The target is DUF891, a phage-derived Gp49-like protein from Bacillus. Its binding site combines a strand near the N-terminus with a helical surface, where hydrophobic side chains lie among charged ones.

Target sequence: MGKARITQYPNLVFVESVLEMLNAPSKEVKRKVSESLFLLNAHGTNNDYLQGRIEKTHRDRIWEMKFKDKSKTEWRILFKKISSKTNPPQYVLLHMFRKTTKPITKRDLDTAERVAKREGF

Starting minibinder, 70 residues: GKELFIALLAIAQPAVPDPEIREEARRIMYDDEISNEEMGEKLIKLYKKHPDAFKIEVDGEELKKKVFSV

This is the structural model for those sequences.
């Protein structure tokens, strides 16, 4: 399983399964994803610009990033916040999906955890 | 593939260092008069004019083939 990085986003890592989903959303959601990832890389999880757009889940260091378009189609990216005493935080984007139920299913949370373990995070 | 690479170009747009290229990529992404497919094709054309502008790195040879085999 491969990973991708963008040089200007040193704090982000994209797992292959997320990369495969990034082109699926509408243009409106793509714009929001692009803006939100820029802000996550620049400011981390503790920033006012992402308030209400990201939320900690009940799974160890797993967060959700939320997107909705005008047709009320909802998307989520699950990411893991990785930090240590000696390194700045990194954000590993683990699983992207269209949200069809409320709340997020256990399957999607389990998928994110499984991907994180497989990739060594 | 082409779709995977387009997605990465879209993600990179706000962080493109060159302000003229960043703004052109933004105009393409925010153009409501074009389709999602046309947006992707225009982003690819912009990338081909300025291949080093988007600074995309991919780990692993198999994934590189998927991303850059357009």
């Amino acid at each position: 399983m491969g990973k991708a990085r963008i040089t200007q986003y040193p704090n982000l890592v994209f797992v292959e399964s997320v990369l495969e989903m990034l082109n699926a959303p509408s243009k409106e959601v793509k714009r929001k994803v692009s803006e939100s990832l820029f802000l996550l890389n620049a400011h981390g999880t503790n920033n006012d610009y992402l308030q209400g757009r990201i939320e900690k889940t009940h799974r160890d260091r797993i967060w959700e990033m939320k997107f909705k378009d005008k047709s009320k189609t909802e998307w989520r990216i699950l990411f893991k916040k990785i930090s240590s005493k000696t390194n700045p935080p990194q954000y590993v984007l683990l699983h992207m999906f269209r949200k069809t139920t409320k709340p997020i299913t256990k399957r999607d949370l389990d998928t994110a955890e499984r991907v994180a373990k497989r990739e060594g995070f | 593939g082409k779709e995977l690479f387009i997605a990465l170009l879209a993600i990179a747009q706000p962080a493109v260092p060159d302000p003229e290229i960043r703004e052109e990529a933004r105009r393409i992404m925010y153009d409501d008069e074009i389709s999602n497919e046309e947006m992707g094709e225009k982003l690819i054309k912009l990338y081909k004019k300025h291949p080093d502008a988007f600074k995309i790195e991919v780990d692993g040879e198999e994934l590189k083939k998927k991303v850059f085999s357009v």

The binder's first helix lies across target Leu19, Leu22, Ser34 and Phe38. Its second and third helices and the loop between them meet target Lys27, Lys30 and Arg31, while its strand pairs with the target backbone from Lys3 to Thr7. All structures and changes in binding here come from computation, not measurement. Every edit is made to the binder, on the current lead, which at first is the starting design.

Do L4F and I56M make this binder stickier to the target?

Result: No, it is predicted to be less sticky. In the first helix, Phe4 meets target Leu19 and Glu20 just as leucine does, and strand position 56 still only grazes the target. The edits add no partners, while binder Glu57 loses its hydrogen bond to target Thr7 and binder Lys66 its salt bridge to target Glu20. Either edit could be responsible.

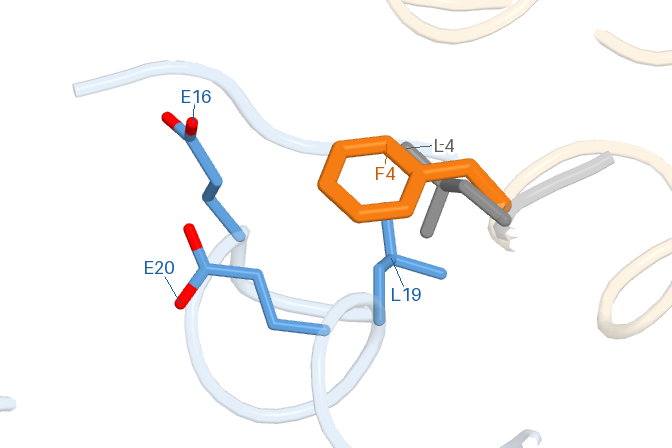
L4F, with the old side chain in gray, the new one in orange, and target Glu16, Leu19 and Glu20 in blue. Each close-up shows one of several predicted models, with close polar atoms joined by dashes; the text goes by what most predictions agree on, which may be fewer bonds.

Do P14D and F68L strengthen or weaken the complex?

Result: They weaken the modelled complex greatly. Pro14, in the first helix, rests against target Ser34 and Phe38. Aspartate trades that packing for a hydrogen bond to Ser34, and a charge probably suits the aromatic neighborhood poorly. Binder position 68 has no lasting target contact either way, though its edit may still contribute.

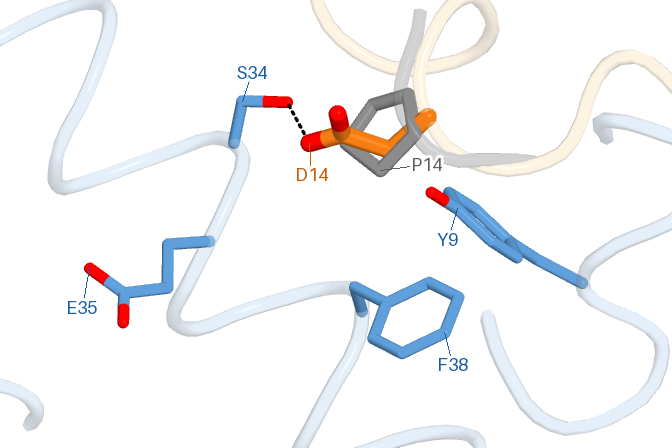
P14D beside target Tyr9, Ser34, Glu35 and Phe38.

What would you predict for complex formation with P14D and Y30F?

Result: It is predicted to be strongly disfavored. This time binder Asp14 touches target Phe38 and hydrogen-bonds to Ser34 and the Glu35 backbone, but binder Ala15 loses contact with Phe38. In the second helix, Phe30 lacks the hydroxyl that bonds to target Glu35. Two large setbacks now share P14D, making it the likelier cause.

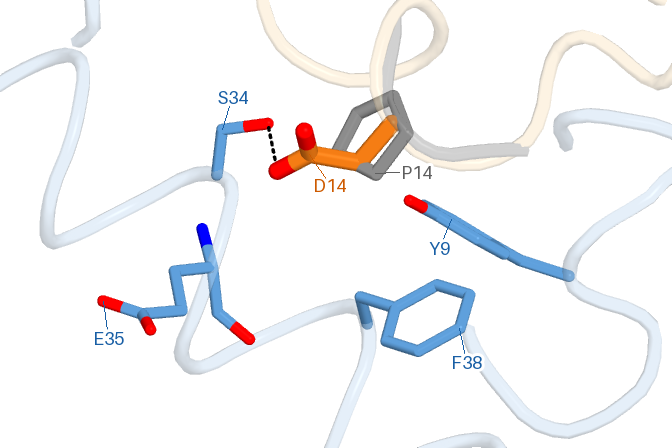
P14D with target Ser34, Glu35 and Phe38.

True or false: the variant with D32W and I56A binds less tightly than the current lead?

Result: True, it is predicted to bind far less tightly. The variant cannot be placed reliably on the target, so its contacts are unknown. Tryptophan cannot reproduce the salt bridge from binder loop residue Asp32 to target Arg31, and shrinking Ile56 might also unsettle the binder's strand.

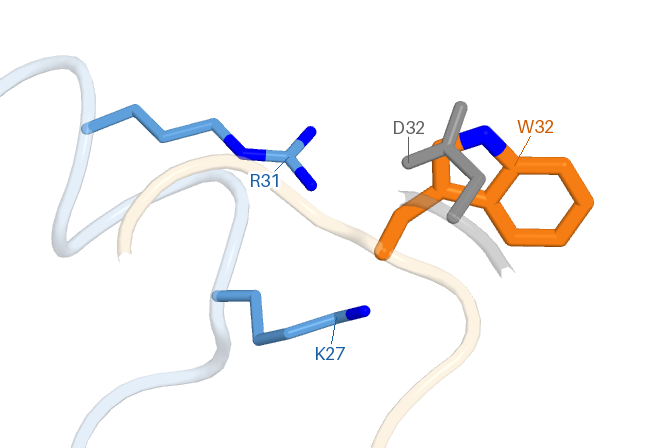
D32W laid onto the current lead's pose, near target Lys27 and Arg31.

Does Y30E do anything to binding at all?

Result: Yes, it weakens predicted binding. Binder Tyr30 leans on target Arg31 and hydrogen-bonds to Glu35, whereas glutamate hardly reaches Arg31. Losing the ring and putting a negative charge near target Glu35 may both hurt.

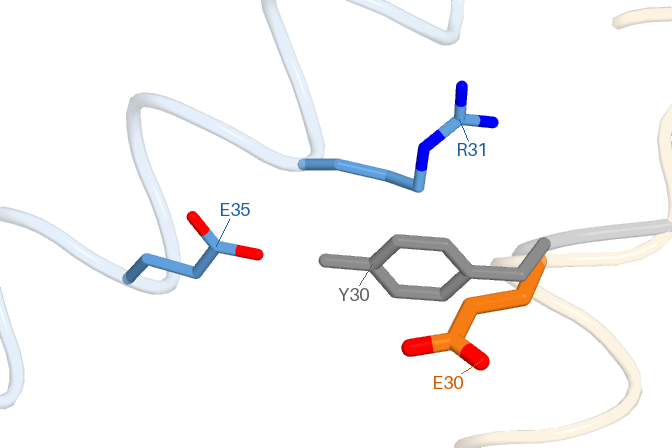
Y30E beside target Arg31 and Glu35.

Does N36D make the binder stickier?

Result: No, it is predicted to be about equally sticky. In the third helix, Asn36 touches target Lys27 and hydrogen-bonds to Lys30. Aspartate stays against Lys27 and bonds to its backbone instead, apparently an even trade.

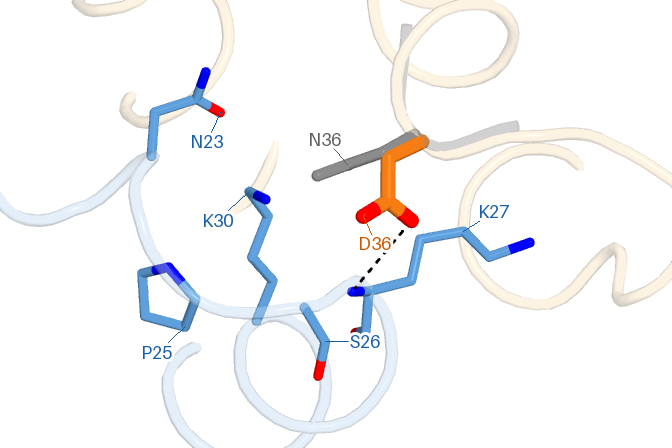
N36D among target Pro25, Ser26, Lys27 and Lys30.

Do I11K and P14L strengthen or weaken the complex?

Result: They are predicted to weaken it severely. No dependable pose emerges, but the old contacts suggest a reason. Ile11, in the first helix, nestles among target Tyr9, Phe14, Leu22 and Leu37, where burying a lysine charge should be costly. The share due to P14L cannot be separated.

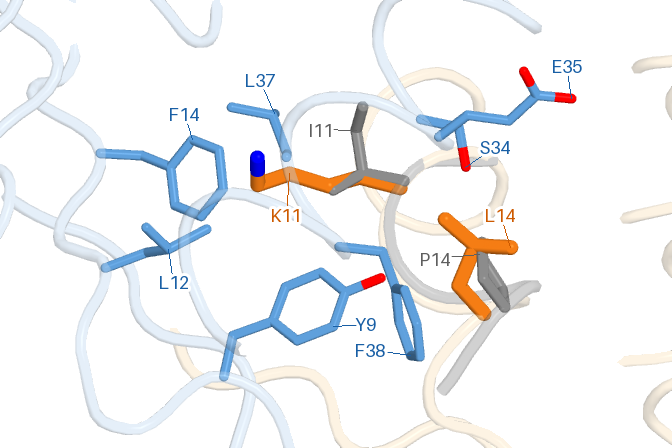
I11K and P14L laid onto the current lead's pose, near target Tyr9, Phe14, Leu37 and Phe38.

How would you expect D59Q to affect complex formation?

Result: It is predicted to leave it essentially unaffected. Binder position 59 pairs with target Lys3 through a hydrogen bond between backbones, which glutamine makes just as aspartate does.

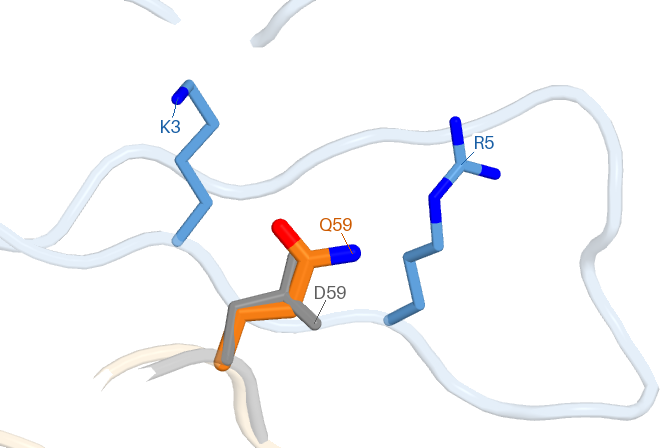
D59Q beside target Lys3 and Arg5.

True or false: the D32E variant binds less tightly than the current lead?

Result: False; predicted binding is roughly equal. Glutamate is one carbon longer than aspartate but carries the same charge, and the binder loop keeps its salt bridge to target Arg31.

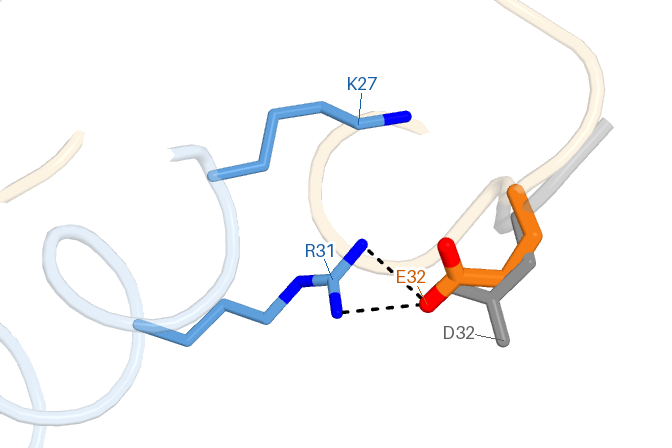
D32E beside target Lys27 and Arg31.

Does K55G do anything to binding?

Result: Yes, it strengthens predicted binding, and this variant becomes the current lead. Lys55, just before the binder's strand, lies against target Thr7 and Gln8. Glycine gives up that packing but keeps the backbone hydrogen bonds to Thr7, and binder Glu57 now settles against target Arg5 and Thr7. Glycine's small size and flexibility may let the strands fit together more comfortably.

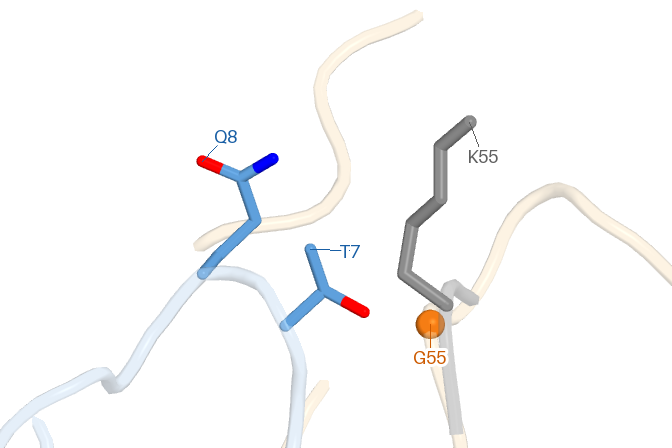
K55G beside target Thr7 and Gln8.

Does L63Q make the binder stickier?

Result: No, it is expected to be less sticky. Leu63, in the fourth helix, spans target Gly2, Lys3, Glu16 and Leu19, while glutamine retains only Gly2. The salt bridge from binder Lys66 to target Glu20 also goes. A polar amide seems a poor substitute for leucine in this space between the target's strand and helix.

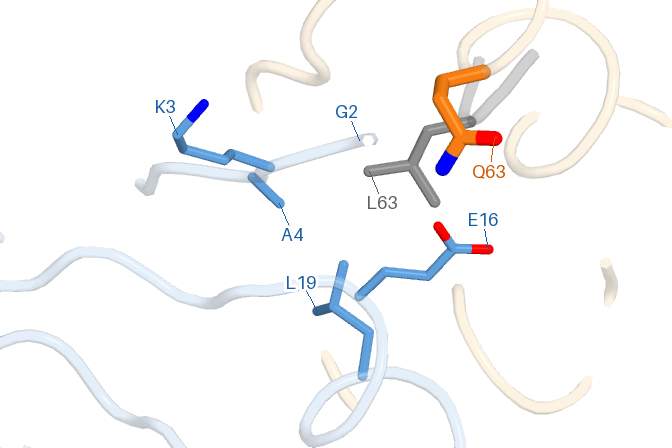
L63Q among target Gly2, Lys3, Glu16 and Leu19.

Do F5M and A10I strengthen or weaken the complex?

Result: They strengthen the modelled complex, and both join K55G in the current lead. In the first helix, Ile10 keeps alanine's backbone hydrogen bond to target Ser34 and also reaches target Lys30, plausibly its hydrocarbon stem. Nearby contacts shift: target Ile6, for example, now meets binder Leu8 instead of Ile11. Binder position 5 has no consistent target contact before or after, so A10I is easier to explain, but the gain belongs to the pair.

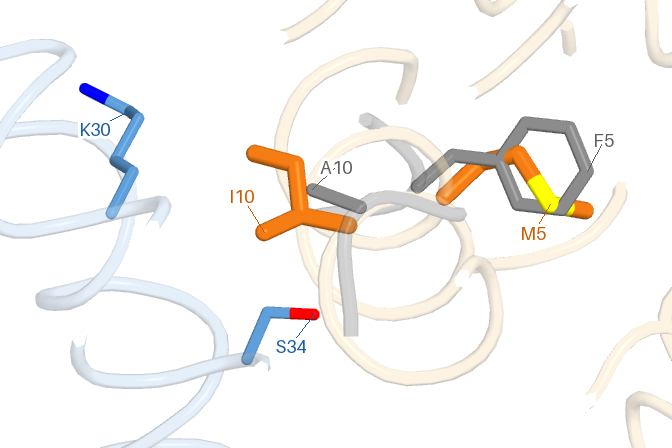
A10I and F5M, shown with target Lys30 and Ser34.

What would you predict for complex formation with I10Q and N36S?

Result: It is predicted to stay about the same. Binder Gln10 loses the packing against target Lys30, and the shorter Ser36 keeps only its hydrogen bond to that lysine. Binder Ile11 regains target Ile6, which might compensate. The contact between position 10 and the lysine therefore looks dispensable here.

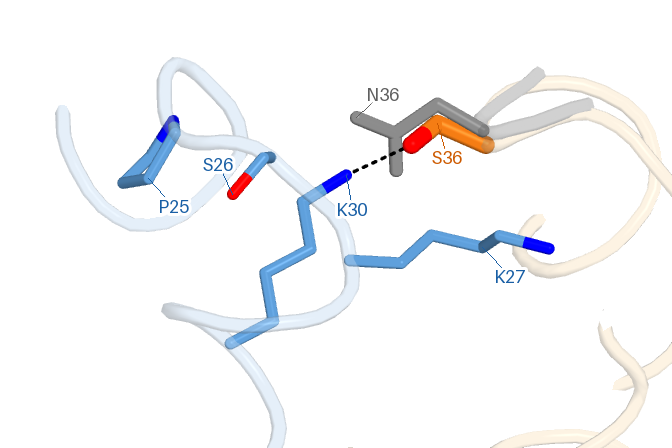
N36S among target Pro25, Ser26, Lys27 and Lys30.

True or false: the E57Q variant binds less tightly than the current lead?

Result: False; computed binding is roughly equal. In the binder's strand, glutamine preserves the backbone pairing with target Arg5, the hydrogen bond to Thr7 and the packing against both. Shape and hydrogen bonding seem to count for more here than charge.

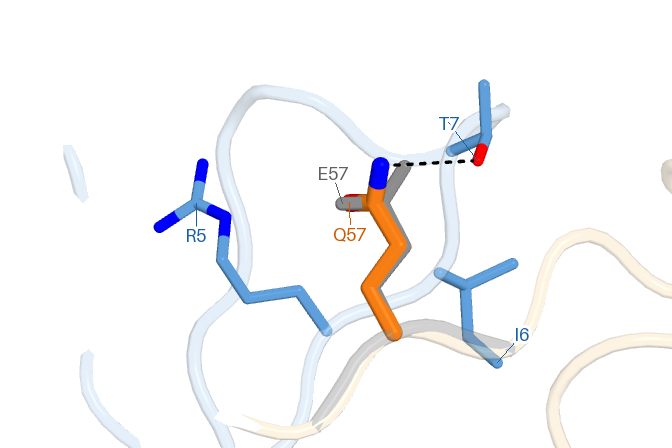
E57Q beside target Arg5, Ile6 and Thr7.

Does N36D do anything to binding when made on the current lead?

Result: Not really, it is predicted to be neutral. Binder Asp36 now forms a salt bridge with target Lys30 in place of a hydrogen bond, but loses asparagine's bond to the backbone of target Pro25. The gain and loss may cancel.

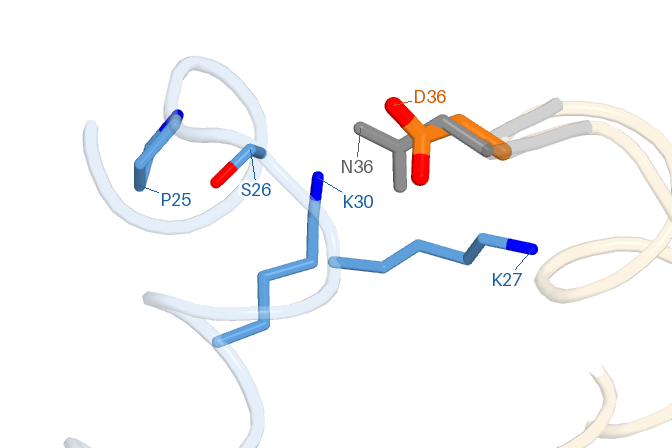
N36D with target Pro25, Lys27 and Lys30.

Does E3H make the binder stickier?

Result: No, the prediction is about equally sticky. Near the start of the first helix, histidine keeps the backbone hydrogen bond to target Asn23 but shifts its packing to target Glu20, with which it also hydrogen-bonds. At this edge of the site, competition from water may limit the new bond's value.

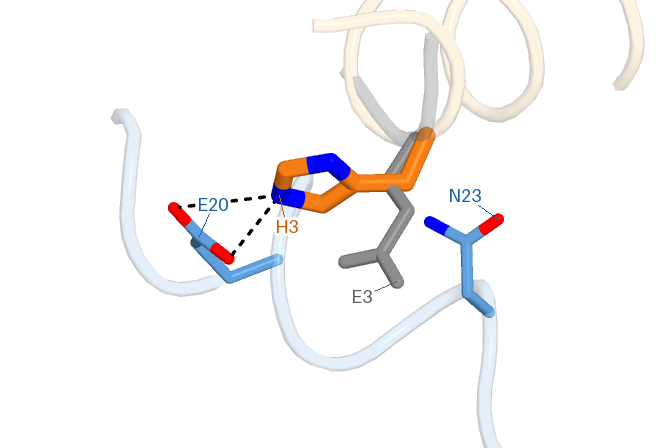
E3H beside target Glu20 and Asn23.

Do I10L and D32F strengthen or weaken the complex?

Result: They are predicted to weaken it greatly. Binder Leu10 keeps isoleucine's contacts, but Phe32 loses the salt bridge to target Arg31 and merely brushes Lys27. Binder Met29 also loses its backbone hydrogen bond to Arg31, and binder Glu3 parts from target Asn23. The missing acid is the likelier cause, although D32F is not tested alone.

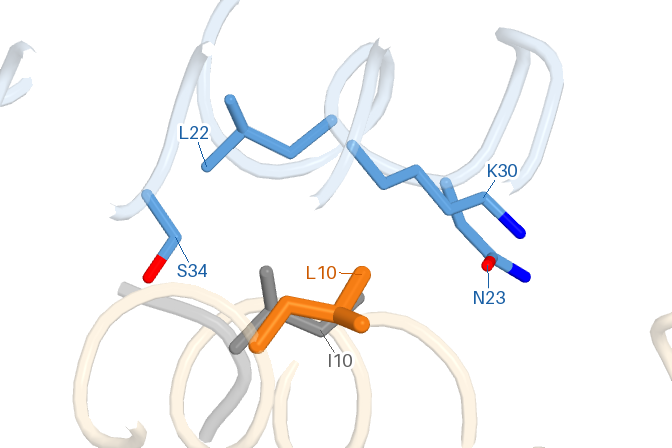
I10L among target Leu22, Asn23, Lys30 and Ser34.

How would you expect I11K and V58L to affect complex formation?

Result: It is predicted to be strongly disfavored. The pose is too uncertain to read new contacts from. In the current lead, strand residue Val58 only skims target Lys3 and Ala4, while Ile11 fills a hydrophobic pocket. Both variants carrying I11K fare badly, which points to the lysine without isolating it.

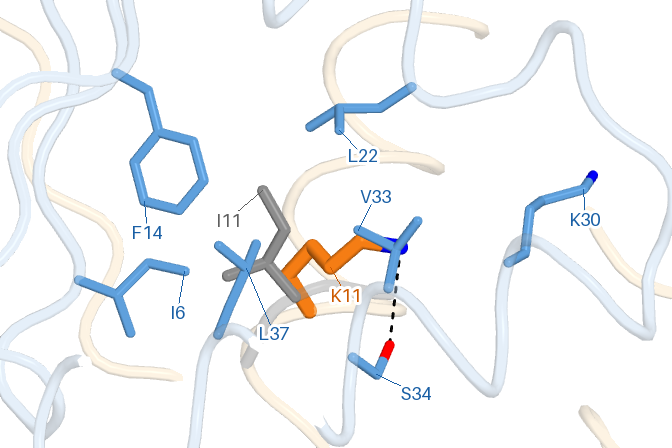
I11K laid onto the current lead's pose, among target Ile6, Phe14, Leu22 and Leu37.

True or false: the variant with P17S and Y30F binds less tightly than the current lead?

Result: False; predicted binding is roughly equal. Serine at binder loop position 17 loosens the contact with target Gln8. Binder Phe30 stays against target Arg31 but drops the hydrogen bond to Glu35. Set beside Y30E, this suggests that the ring matters more than its hydroxyl, and it adds suspicion to P14D in the earlier pairing with Y30F.

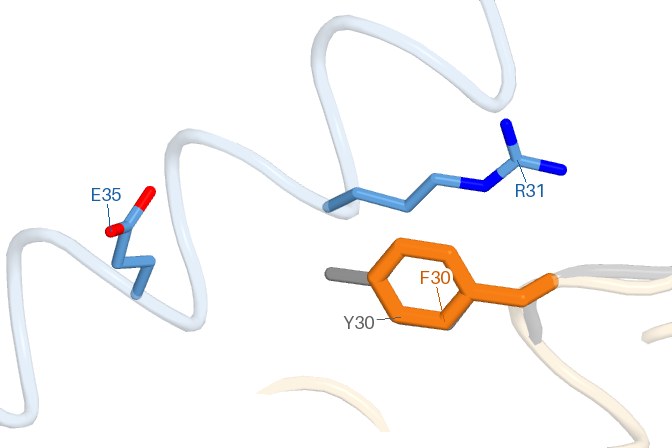
Y30F beside target Arg31 and Glu35.

The best design overall carries F5M, A10I and K55G. It is predicted to bind far better than the starting design, and its interface is modelled with confidence.

Final sequence: GKELMIALLIIAQPAVPDPEIREEARRIMYDDEISNEEMGEKLIKLYKKHPDAFGIEVDGEELKKKVFSV

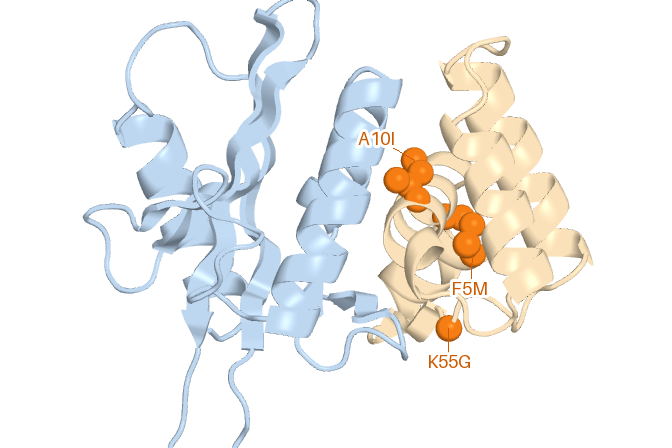
The whole final complex, with the target in pale blue, the binder in pale orange, and the F5M, A10I and K55G positions as orange spheres.

For this target, the predictions favor a first helix with a nonpolar face: Ile11 in the pocket formed by target Tyr9, Phe14, Leu22 and Leu37, and Pro14 against target Phe38. Met5 and Ile10 help as a pair, though position 10 appears to accept glutamine too. Around target Arg31, they favor an acid at binder position 32, either aspartate or glutamate, and an aromatic ring at position 30. Along the target's strand, they favor glycine at binder position 55, backbone pairing at 57 and 59, where acids and amides both serve, and a hydrophobic leucine at 63.

The edits to avoid, judging partly from paired changes, are those that put a charge at binder position 11 or 14, swap the acid at 32 for an aromatic, replace the ring at 30 with an acid, or make 63 polar. The combination of L4F and I56M is also disfavored. New polar contacts at binder positions 3 and 36 are tolerated but bring no predicted gain.